# Mutating a nanobody against a HicA family toxin

The target is a bacterial HicA family toxin from a type II toxin-antitoxin system. The site is mostly beta strand, bordered by loops and parts of helices.

Target sequence: MPLKPLPYREVKRRLEAAGFGEVSQKGSHVKFAKSTDEGTRTAIVPRHREITIGTLGSILRQAGISVEEFEGL

Starting nanobody: QVQLQESGGGLVQPGGSLRLSCAASGRITGVEQSSWFRQAPGKEREFVATAFYITNETFYADSVQGRFTVSRDNAKNTVYLQMNSLKPEDTAVYYCAINIRIGRLRYEYYWGQGTQVTVSS

Structure prediction before any mutation:
Amino acid sequence: MPLKPLPYREVKRRLEAAGFGEVSQKGSHVKFAKSTDEGTRTAIVPRHREITIGTLGSILRQAGISVEEFEGL
Amino acid sequence: QVQLQESGGGLVQPGGSLRLSCAASGRITGVEQSSWFRQAPGKEREFVATAFYITNETFYADSVQGRFTVSRDNAKNTVYLQMNSLKPEDTAVYYCAINIRIGRLRYEYYWGQGTQVTVSS
Repeated sequence: MPLKPLPYREVKRRLEAAGFGEVSQKGSHVKFAKSTDEGTRTAIVPRHREITIGTLGSILRQAGISVEEFEGL
Repeated sequence: QVQLQESGGGLVQPGGSLRLSCAASGRITGVEQSSWFRQAPGKEREFVATAFYITNETFYADSVQGRFTVSRDNAKNTVYLQMNSLKPEDTAVYYCAINIRIGRLRYEYYWGQGTQVTVSS
């Protein structure tokens, strides 16, 4: 399934379902983190009405979440 | 399956302290992190603090850094937020939340009902 642009609220919900939680906010950007046995992973998400496909791809790479995993969240 | 109840809120003068508690009921296994959020009237809910259970790392919003401290008592299934040097801008309903691992790539986030904190002269 190809990625689509999504609003901030939906990206947040899916990251939370994958075990990420908010750990800071600077301006319009929210930092999410998940503790793993290999260390802490982080992803920075802009609080935008629409998050573009390119930005979403970057978020997923930071989070270590495949497109397939993300679409199942 | 998991229910959270905050307590310890109330009215306090500027400069005072409160300790909030968040008691979890039900079967509590697999907690990955606990967090506190707050919402003032007319504002969006904002992040206050997060603690990760595996690493014991803690994170705080800039506005509360150095004044608030998270802790927990695993025997009582309770997390705490110690709030010191309280200011009127800390007035809000405070919510606790916990993230629980329920499967390999499956997590659930549980929220309490909130407790009111009012800091006023």

Nothing here is measured: both structures and outcomes are computed predictions. Numbering runs sequentially along each chain, with no antibody scheme.

At the start, binder F47, T50, F52 and F59 gather around target V23, while CDR3 reaches target A17 and E69. Framework residues E44 and D62 form salt bridges with target R47 and K26, respectively. Each candidate is made from the best design so far, the parent sequence.

## Candidate 1: Q33T/F52H

If you make Q33T/F52H in this binder, predicted binding drops sharply. In the parent, Q33 in CDR1 grazes target G19–G21 and A33, while F52 in CDR2 covers target V23 and A33–S35. The candidate cannot be placed reliably on the target. A polar histidine may suit that patch poorly, but either mutation could be responsible.

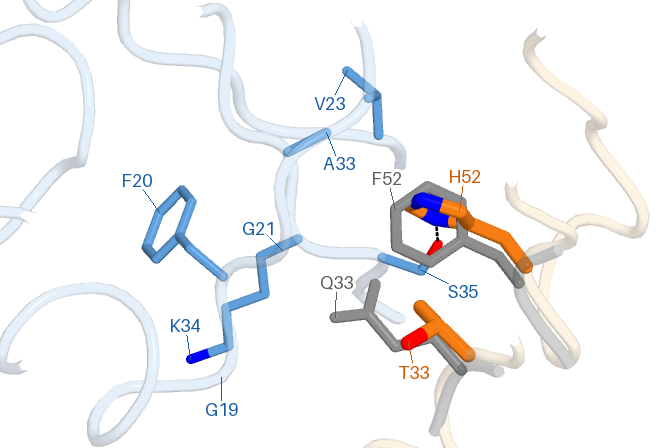
Q33T/F52H near target G19–G21, V23 and A33–S35, with old side chains gray, new ones orange and target residues blue. Dashes in these pictures mark polar contacts in a single prediction; the text follows the consensus of the predictions, so the two can differ.

## Candidate 2: F52N/N99Y

If F52N/N99Y is made, binding is likely to be far poorer. Binder F52 gives up its ring over target V23, and N99 in CDR3, which only brushes target E16, G19 and F20, becomes much bulkier. No dependable complex emerges, so lost nonpolar contact and crowding both remain guesses.

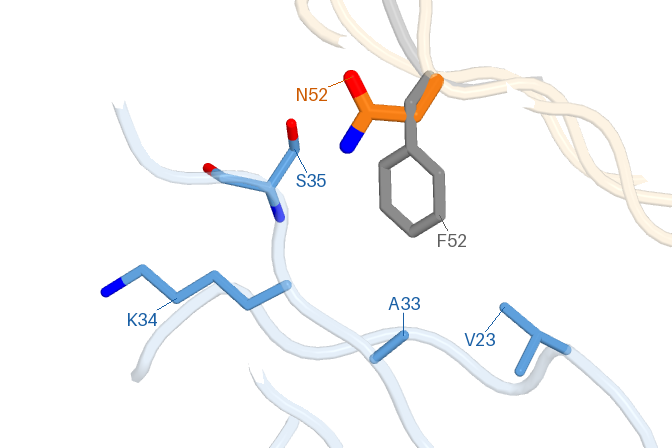
F52N laid onto the earlier design's pose, beside target V23 and A33–S35.

## Candidate 3: L105Y

L105Y in the binder is expected to leave affinity about intact. The CDR3 leucine rests against target E69, whereas tyrosine only skims target A17 and A18. Binder N99 gains a hydrogen bond to the target's E16 backbone, which may compensate. The starting design remains the parent.

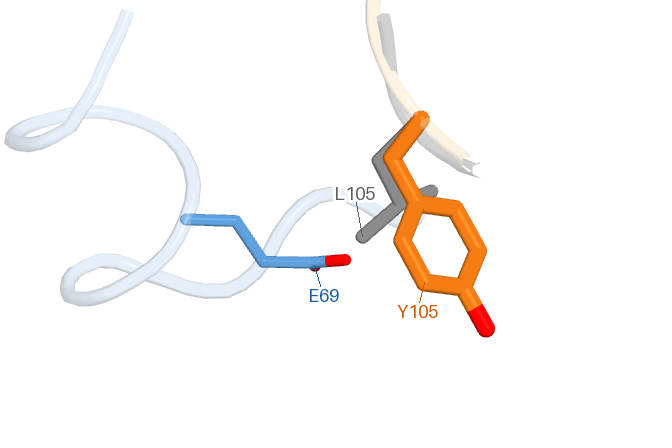
L105Y beside target E69.

## Candidate 4: I28T

I28T is likely beneficial for binding, relative to the parent sequence. Neither side chain at this CDR1 position keeps contact with the target. Elsewhere, binder Q33 gains hydrogen bonds to the backbone of target G19 and A33, and binder R104 gains a salt bridge with target E69. The smaller, more polar threonine may let the loops settle differently. I28T is carried forward.

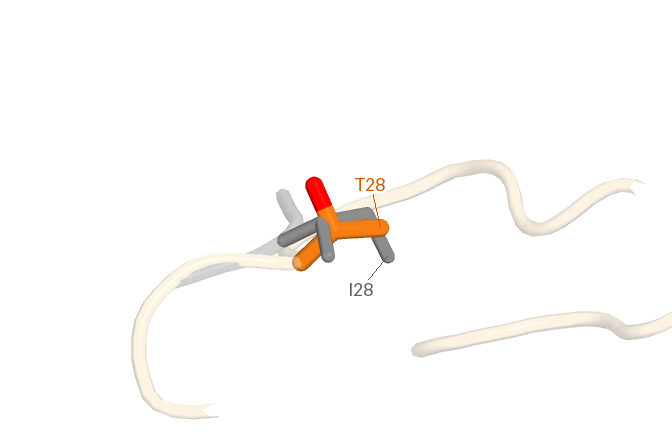
I28T, with no target residue close enough to draw.

## Candidate 5: Y109Q

Against the target, Y109Q is predicted to perform worse than the parent sequence. The CDR3 tyrosine lies against target E16, which glutamine hardly reaches. CDR2 gains contacts at target S35 and T36, but binder Q33 and N99 lose their hydrogen bonds to the target backbone. The broad ring may help brace that arrangement.

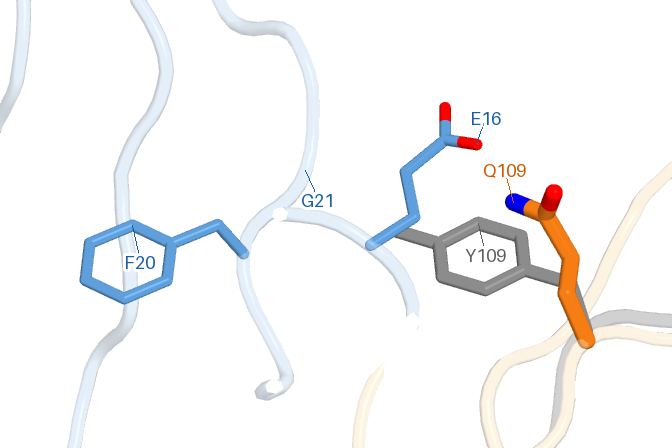
Y109Q near target E16, F20 and G21.

## Candidate 6: G103S

If you make G103S, predicted binding stays roughly put. This CDR3 position has no lasting target contact either way. Binder R106 gains contact with target L73, perhaps offsetting the links lost from binder Q33, R104 and L105 to target A33, E69 and A18, respectively. The parent keeps glycine.

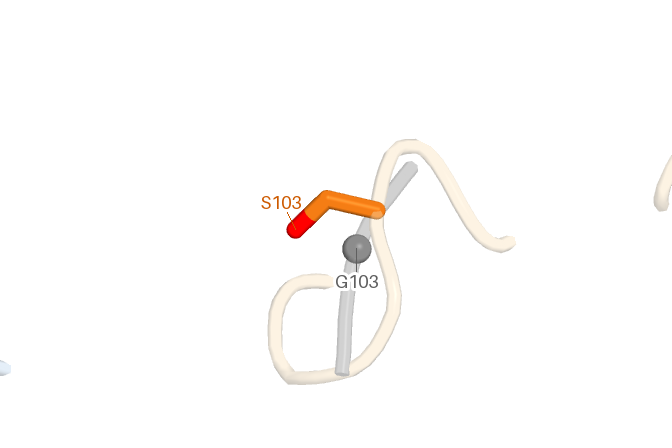
G103S, with no target residue within drawing range.

## Candidate 7: Y107K

If Y107K is made, binding is likely to be far poorer. Binder Y107 in CDR3 spreads across target A17–G19 and K34, and makes a backbone-to-backbone hydrogen bond with target A17. With lysine, no trustworthy binding position is found. A flexible chain probably cannot replace the flat ring, and its positive charge may repel target K34.

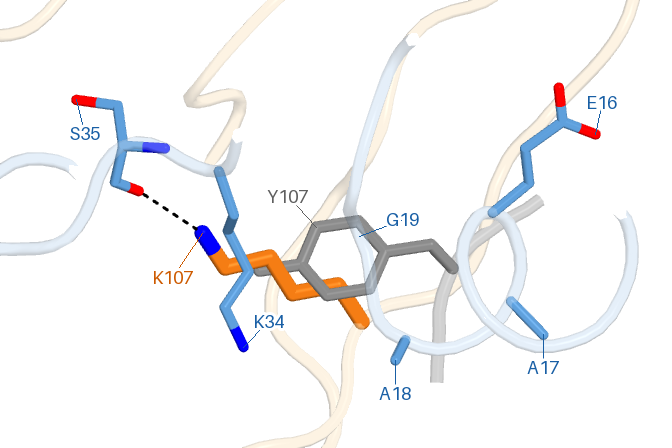
Y107K among target E16–G19, K34 and S35.

## Candidate 8: L105R

L105R in the binder is expected to leave affinity much as it is. Leucine touches target A18, E69 and L73; arginine keeps only E69, adding a salt bridge to it. Binder R106 picks up target L73, but binder Q33 and N99 lose their bonds to the target backbone. Gains and losses appear to cancel, and leucine stays.

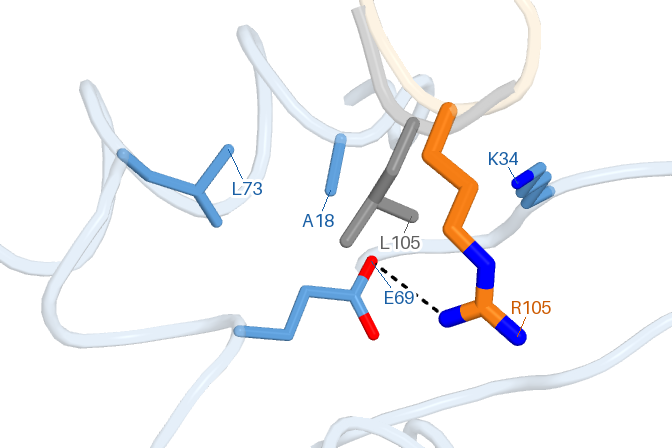
L105R near target A18, K34, E69 and L73.

## Candidate 9: Q33N

Relative to the parent sequence, Q33N is likely neutral for binding. The shorter amide still bonds to the backbone of target G19, but no longer to A33. Binder N99, R104 and L105 also lose contacts, possibly balanced by new ones from binder E32 to target G19 and from binder T55 and E57 to target S35. Glutamine is retained.

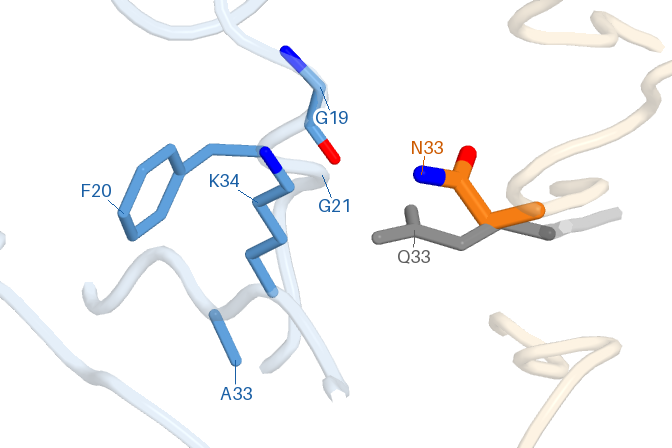
Q33N beside target G19–G21, A33 and K34.

## Candidate 10: L105A/Y107I

Against the target, L105A/Y107I is predicted to perform far worse than the parent sequence. Alanine trims the side chain touching target A18, E69 and L73, while isoleucine replaces the ring over target A17–G19. The resulting complex is too uncertain to interpret. Losing the ring is a plausible cause given Y107K, though neither mutation is isolated here.

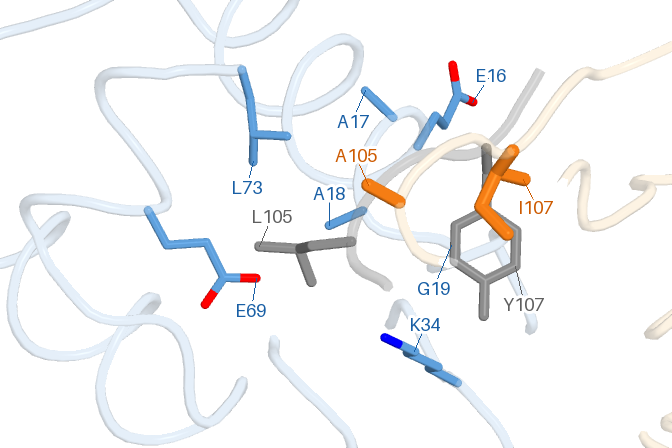
L105A/Y107I near target E16–G19, K34, E69 and L73.

## Candidate 11: I102L

If you make I102L, predicted binding goes up. Neither residue at this CDR3 position holds on to the target, so the contacts do not explain the gain. Moving the side chain's branch away from the backbone might ease the loop's conformation. The parent sequence now carries I28T/I102L.

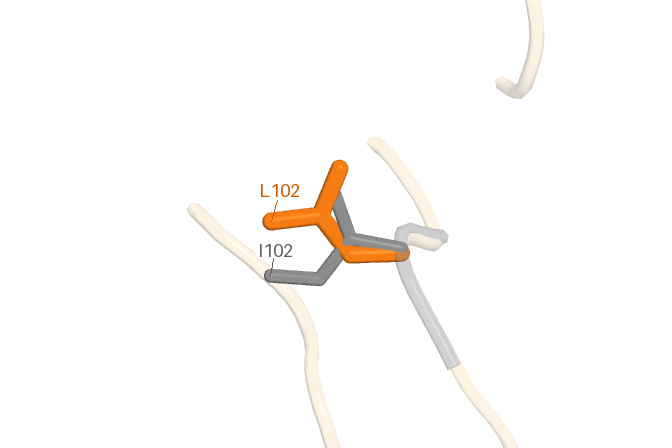
I102L, with no target residue near enough to show.

## Candidate 12: G103S

If G103S is made in this new parent, binding is likely to be far poorer. The position still makes no stable target contact, but binder R104 loses its salt bridge to target E69, and binder L105 leaves target A18 and E69. Since the mutation is about neutral before I102L, the loop may depend more on glycine's flexibility with leucine next door.

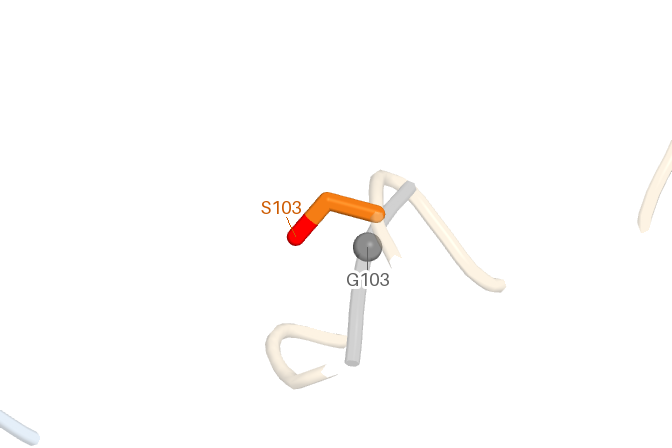
G103S, with no target residue close enough to appear.

## Candidate 13: Q33N

Q33N in the current binder is expected to lower affinity greatly. Glutamine bonds to the backbone of target G19 and A33, whereas asparagine now only grazes target G19–G21. Binder N99 switches its bond from target G19 to E16, and binder T55 gains one to target S35. Compared with candidate 9, this background seems less able to accommodate the shorter reach.

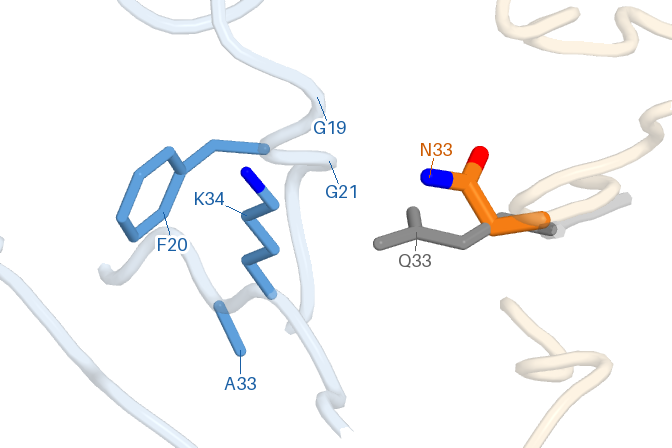
Q33N near target G19–G21, A33 and K34.

## Candidate 14: N99R/R104I

N99R/R104I is likely very detrimental to binding, relative to the parent sequence. It replaces both the small amide bonded to the target's G19 backbone and the arginine paired with target E69. No convincing bound arrangement results. Crowding at the first position, lost charge pairing at the second, or both could be the cause.

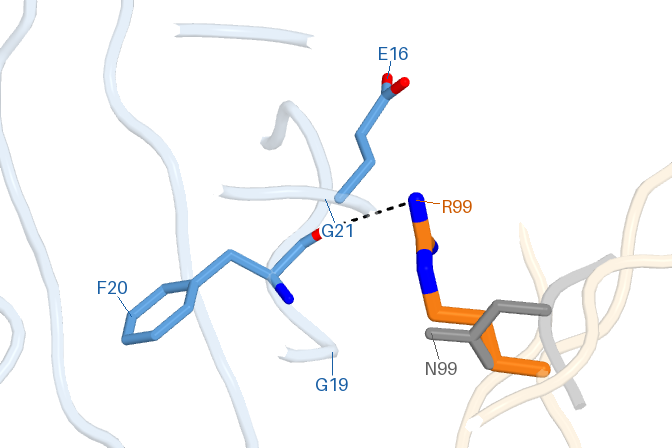
N99R beside target E16 and G19–G21.

## Candidate 15: L105G

Against the target, L105G is predicted to perform worse than the parent sequence. Leucine leans on target A18 and E69, while glycine scarcely meets target A17 and A18. Binder R104 also loses target E69, and binder Q33 loses its bond to target A33. Since tyrosine and arginine are tolerated in earlier parents, the position may need bulk more than leucine specifically.

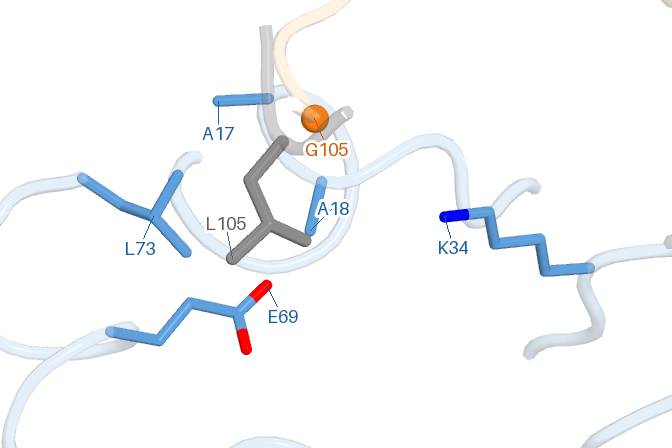
L105G near target A17, A18, K34, E69 and L73.

## Candidate 16: T29S

If you make T29S, predicted binding holds about level. This CDR1 mutation removes a methyl group and keeps the hydroxyl, and neither residue engages the target consistently. The parent sequence is unchanged.

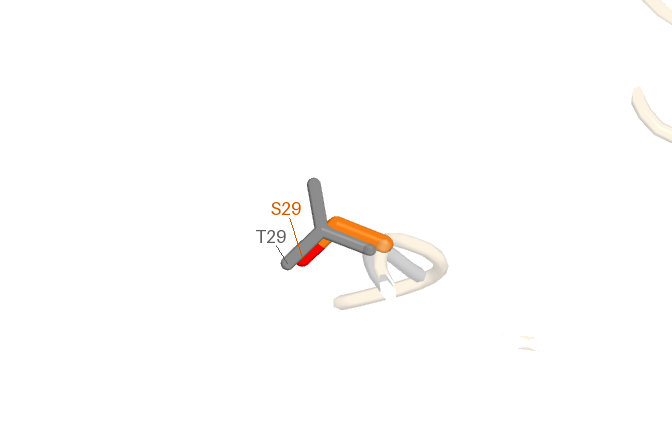
T29S, with no target residue in drawing range.

## Candidate 17: T29S/F52L

If T29S/F52L is made, binding is likely to be better. Binder F52 spans target V23, A33–S35 and T40, while leucine retains only S35. However, binder I54 now nestles against target S35 and bonds to it through its own backbone, and binder Q33 adds a bond to the target's G21 backbone.

Binder S29 has no lasting target contact and T29S alone is about neutral, so F52L probably drives the gain, perhaps by letting its neighbors sit closer. Both mutations are carried forward.

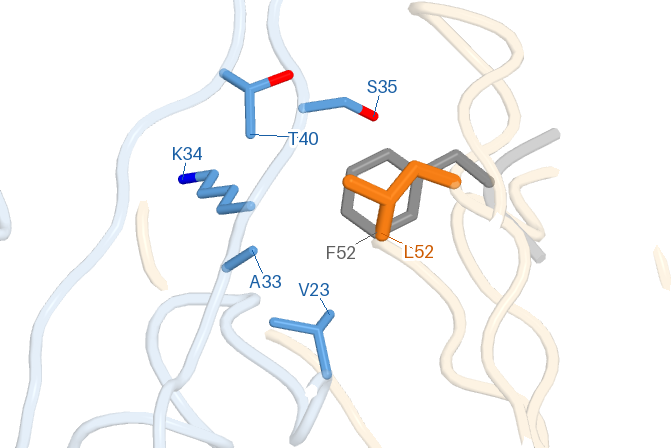
F52L beside target V23, A33–S35 and T40.

## Candidate 18: T50I/L105F

T50I/L105F in the binder is expected to lower affinity. In CDR2, isoleucine touches target G21 and V23 but lacks threonine's hydroxyl, and the hydrogen bond to the target's E22 backbone disappears. Binder F105 keeps target E69 but loses A18.

Binder Y109 gains contacts with target E16 and F20, while the links from binder Q33, F37 and R104 to target G21, E22 and E69, respectively, break. Lost polar contacts may explain the decline, but it cannot be assigned to either mutation.

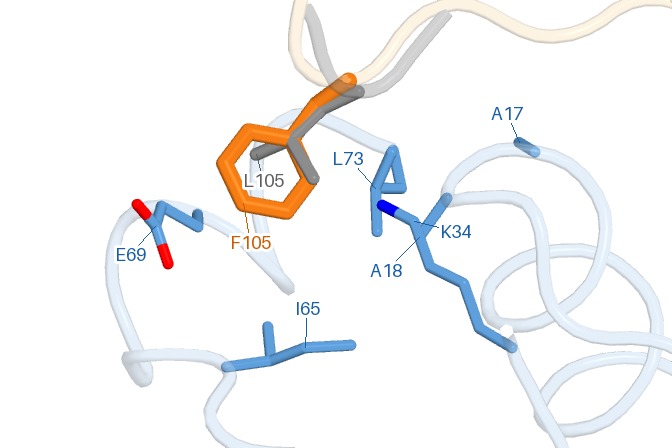
L105F near target A17, A18, K34, I65, E69 and L73.

## Candidate 19: Y53Q

Y53Q is likely detrimental to binding, relative to the parent sequence. Both residues at this CDR2 position merely brush target S35, so direct contact explains little. Binder Y109 gains contact with target E16, but binder Q33 loses its bond to target G21. The ring may help support the neighboring loops.

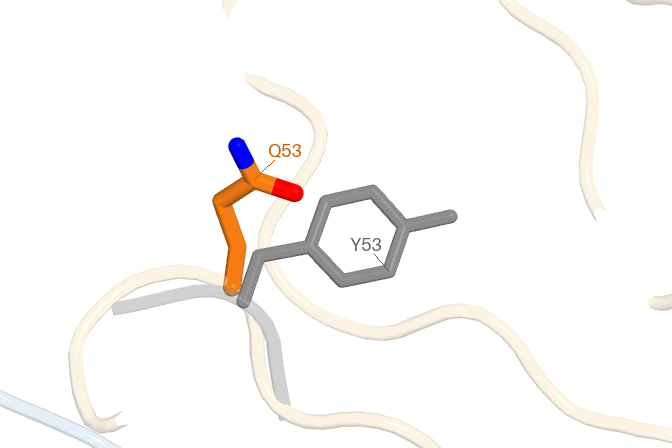
Y53Q, with no target residue close enough to draw.

## The final design: I28T/T29S/F52L/I102L

The best design is candidate 17, which is predicted to bind far better than the starting nanobody.

Final sequence: QVQLQESGGGLVQPGGSLRLSCAASGRTSGVEQSSWFRQAPGKEREFVATALYITNETFYADSVQGRFTVSRDNAKNTVYLQMNSLKPEDTAVYYCAINIRLGRLRYEYYWGQGTQVTVSS

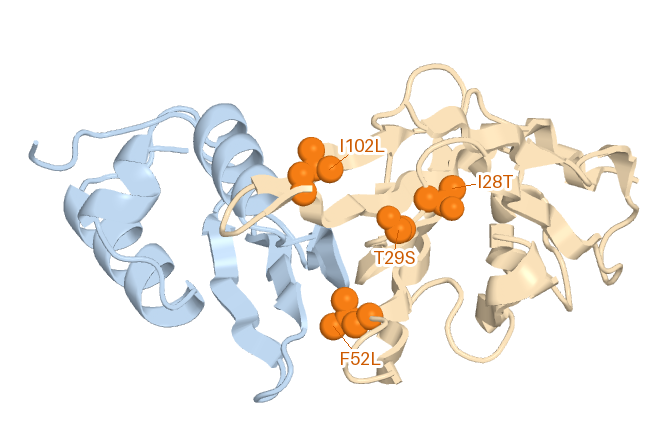
The final complex, with the target pale blue, the binder pale orange and side chains that differ from the start as orange spheres.

## What this target wants from a binder

The predictions favor polar side chains that reach the target's exposed backbone: binder Q33 to target G19, G21 and A33, binder N99 to target G19, and binder T50 to target E22. They also favor an aromatic ring at binder 107, over target A17–G19, and a substantial side chain at binder 105, near target E69.

In CDR2, leucine is preferred to phenylalanine at 52, with binder I54, T55 and E57 engaging the region around target S35 and T40. Binder F37, F47 and F59 cover target E22–S24, while binder E44, D62 and R104 supply opposite charges to target R47, K26 and E69, though none of these supporting residues is tested alone.

The predictions argue against glutamine in place of binder Y53 or Y109, lysine at 107 and glycine at 105. Polar residues at binder 52 and bulky ones at 99 also look risky, although they appear only in paired mutations. Away from direct contact, binder T28 and L102 are favored. Once L102 is present, keep binder G103 and Q33, because a mutation that looks harmless in one parent can be costly in the next.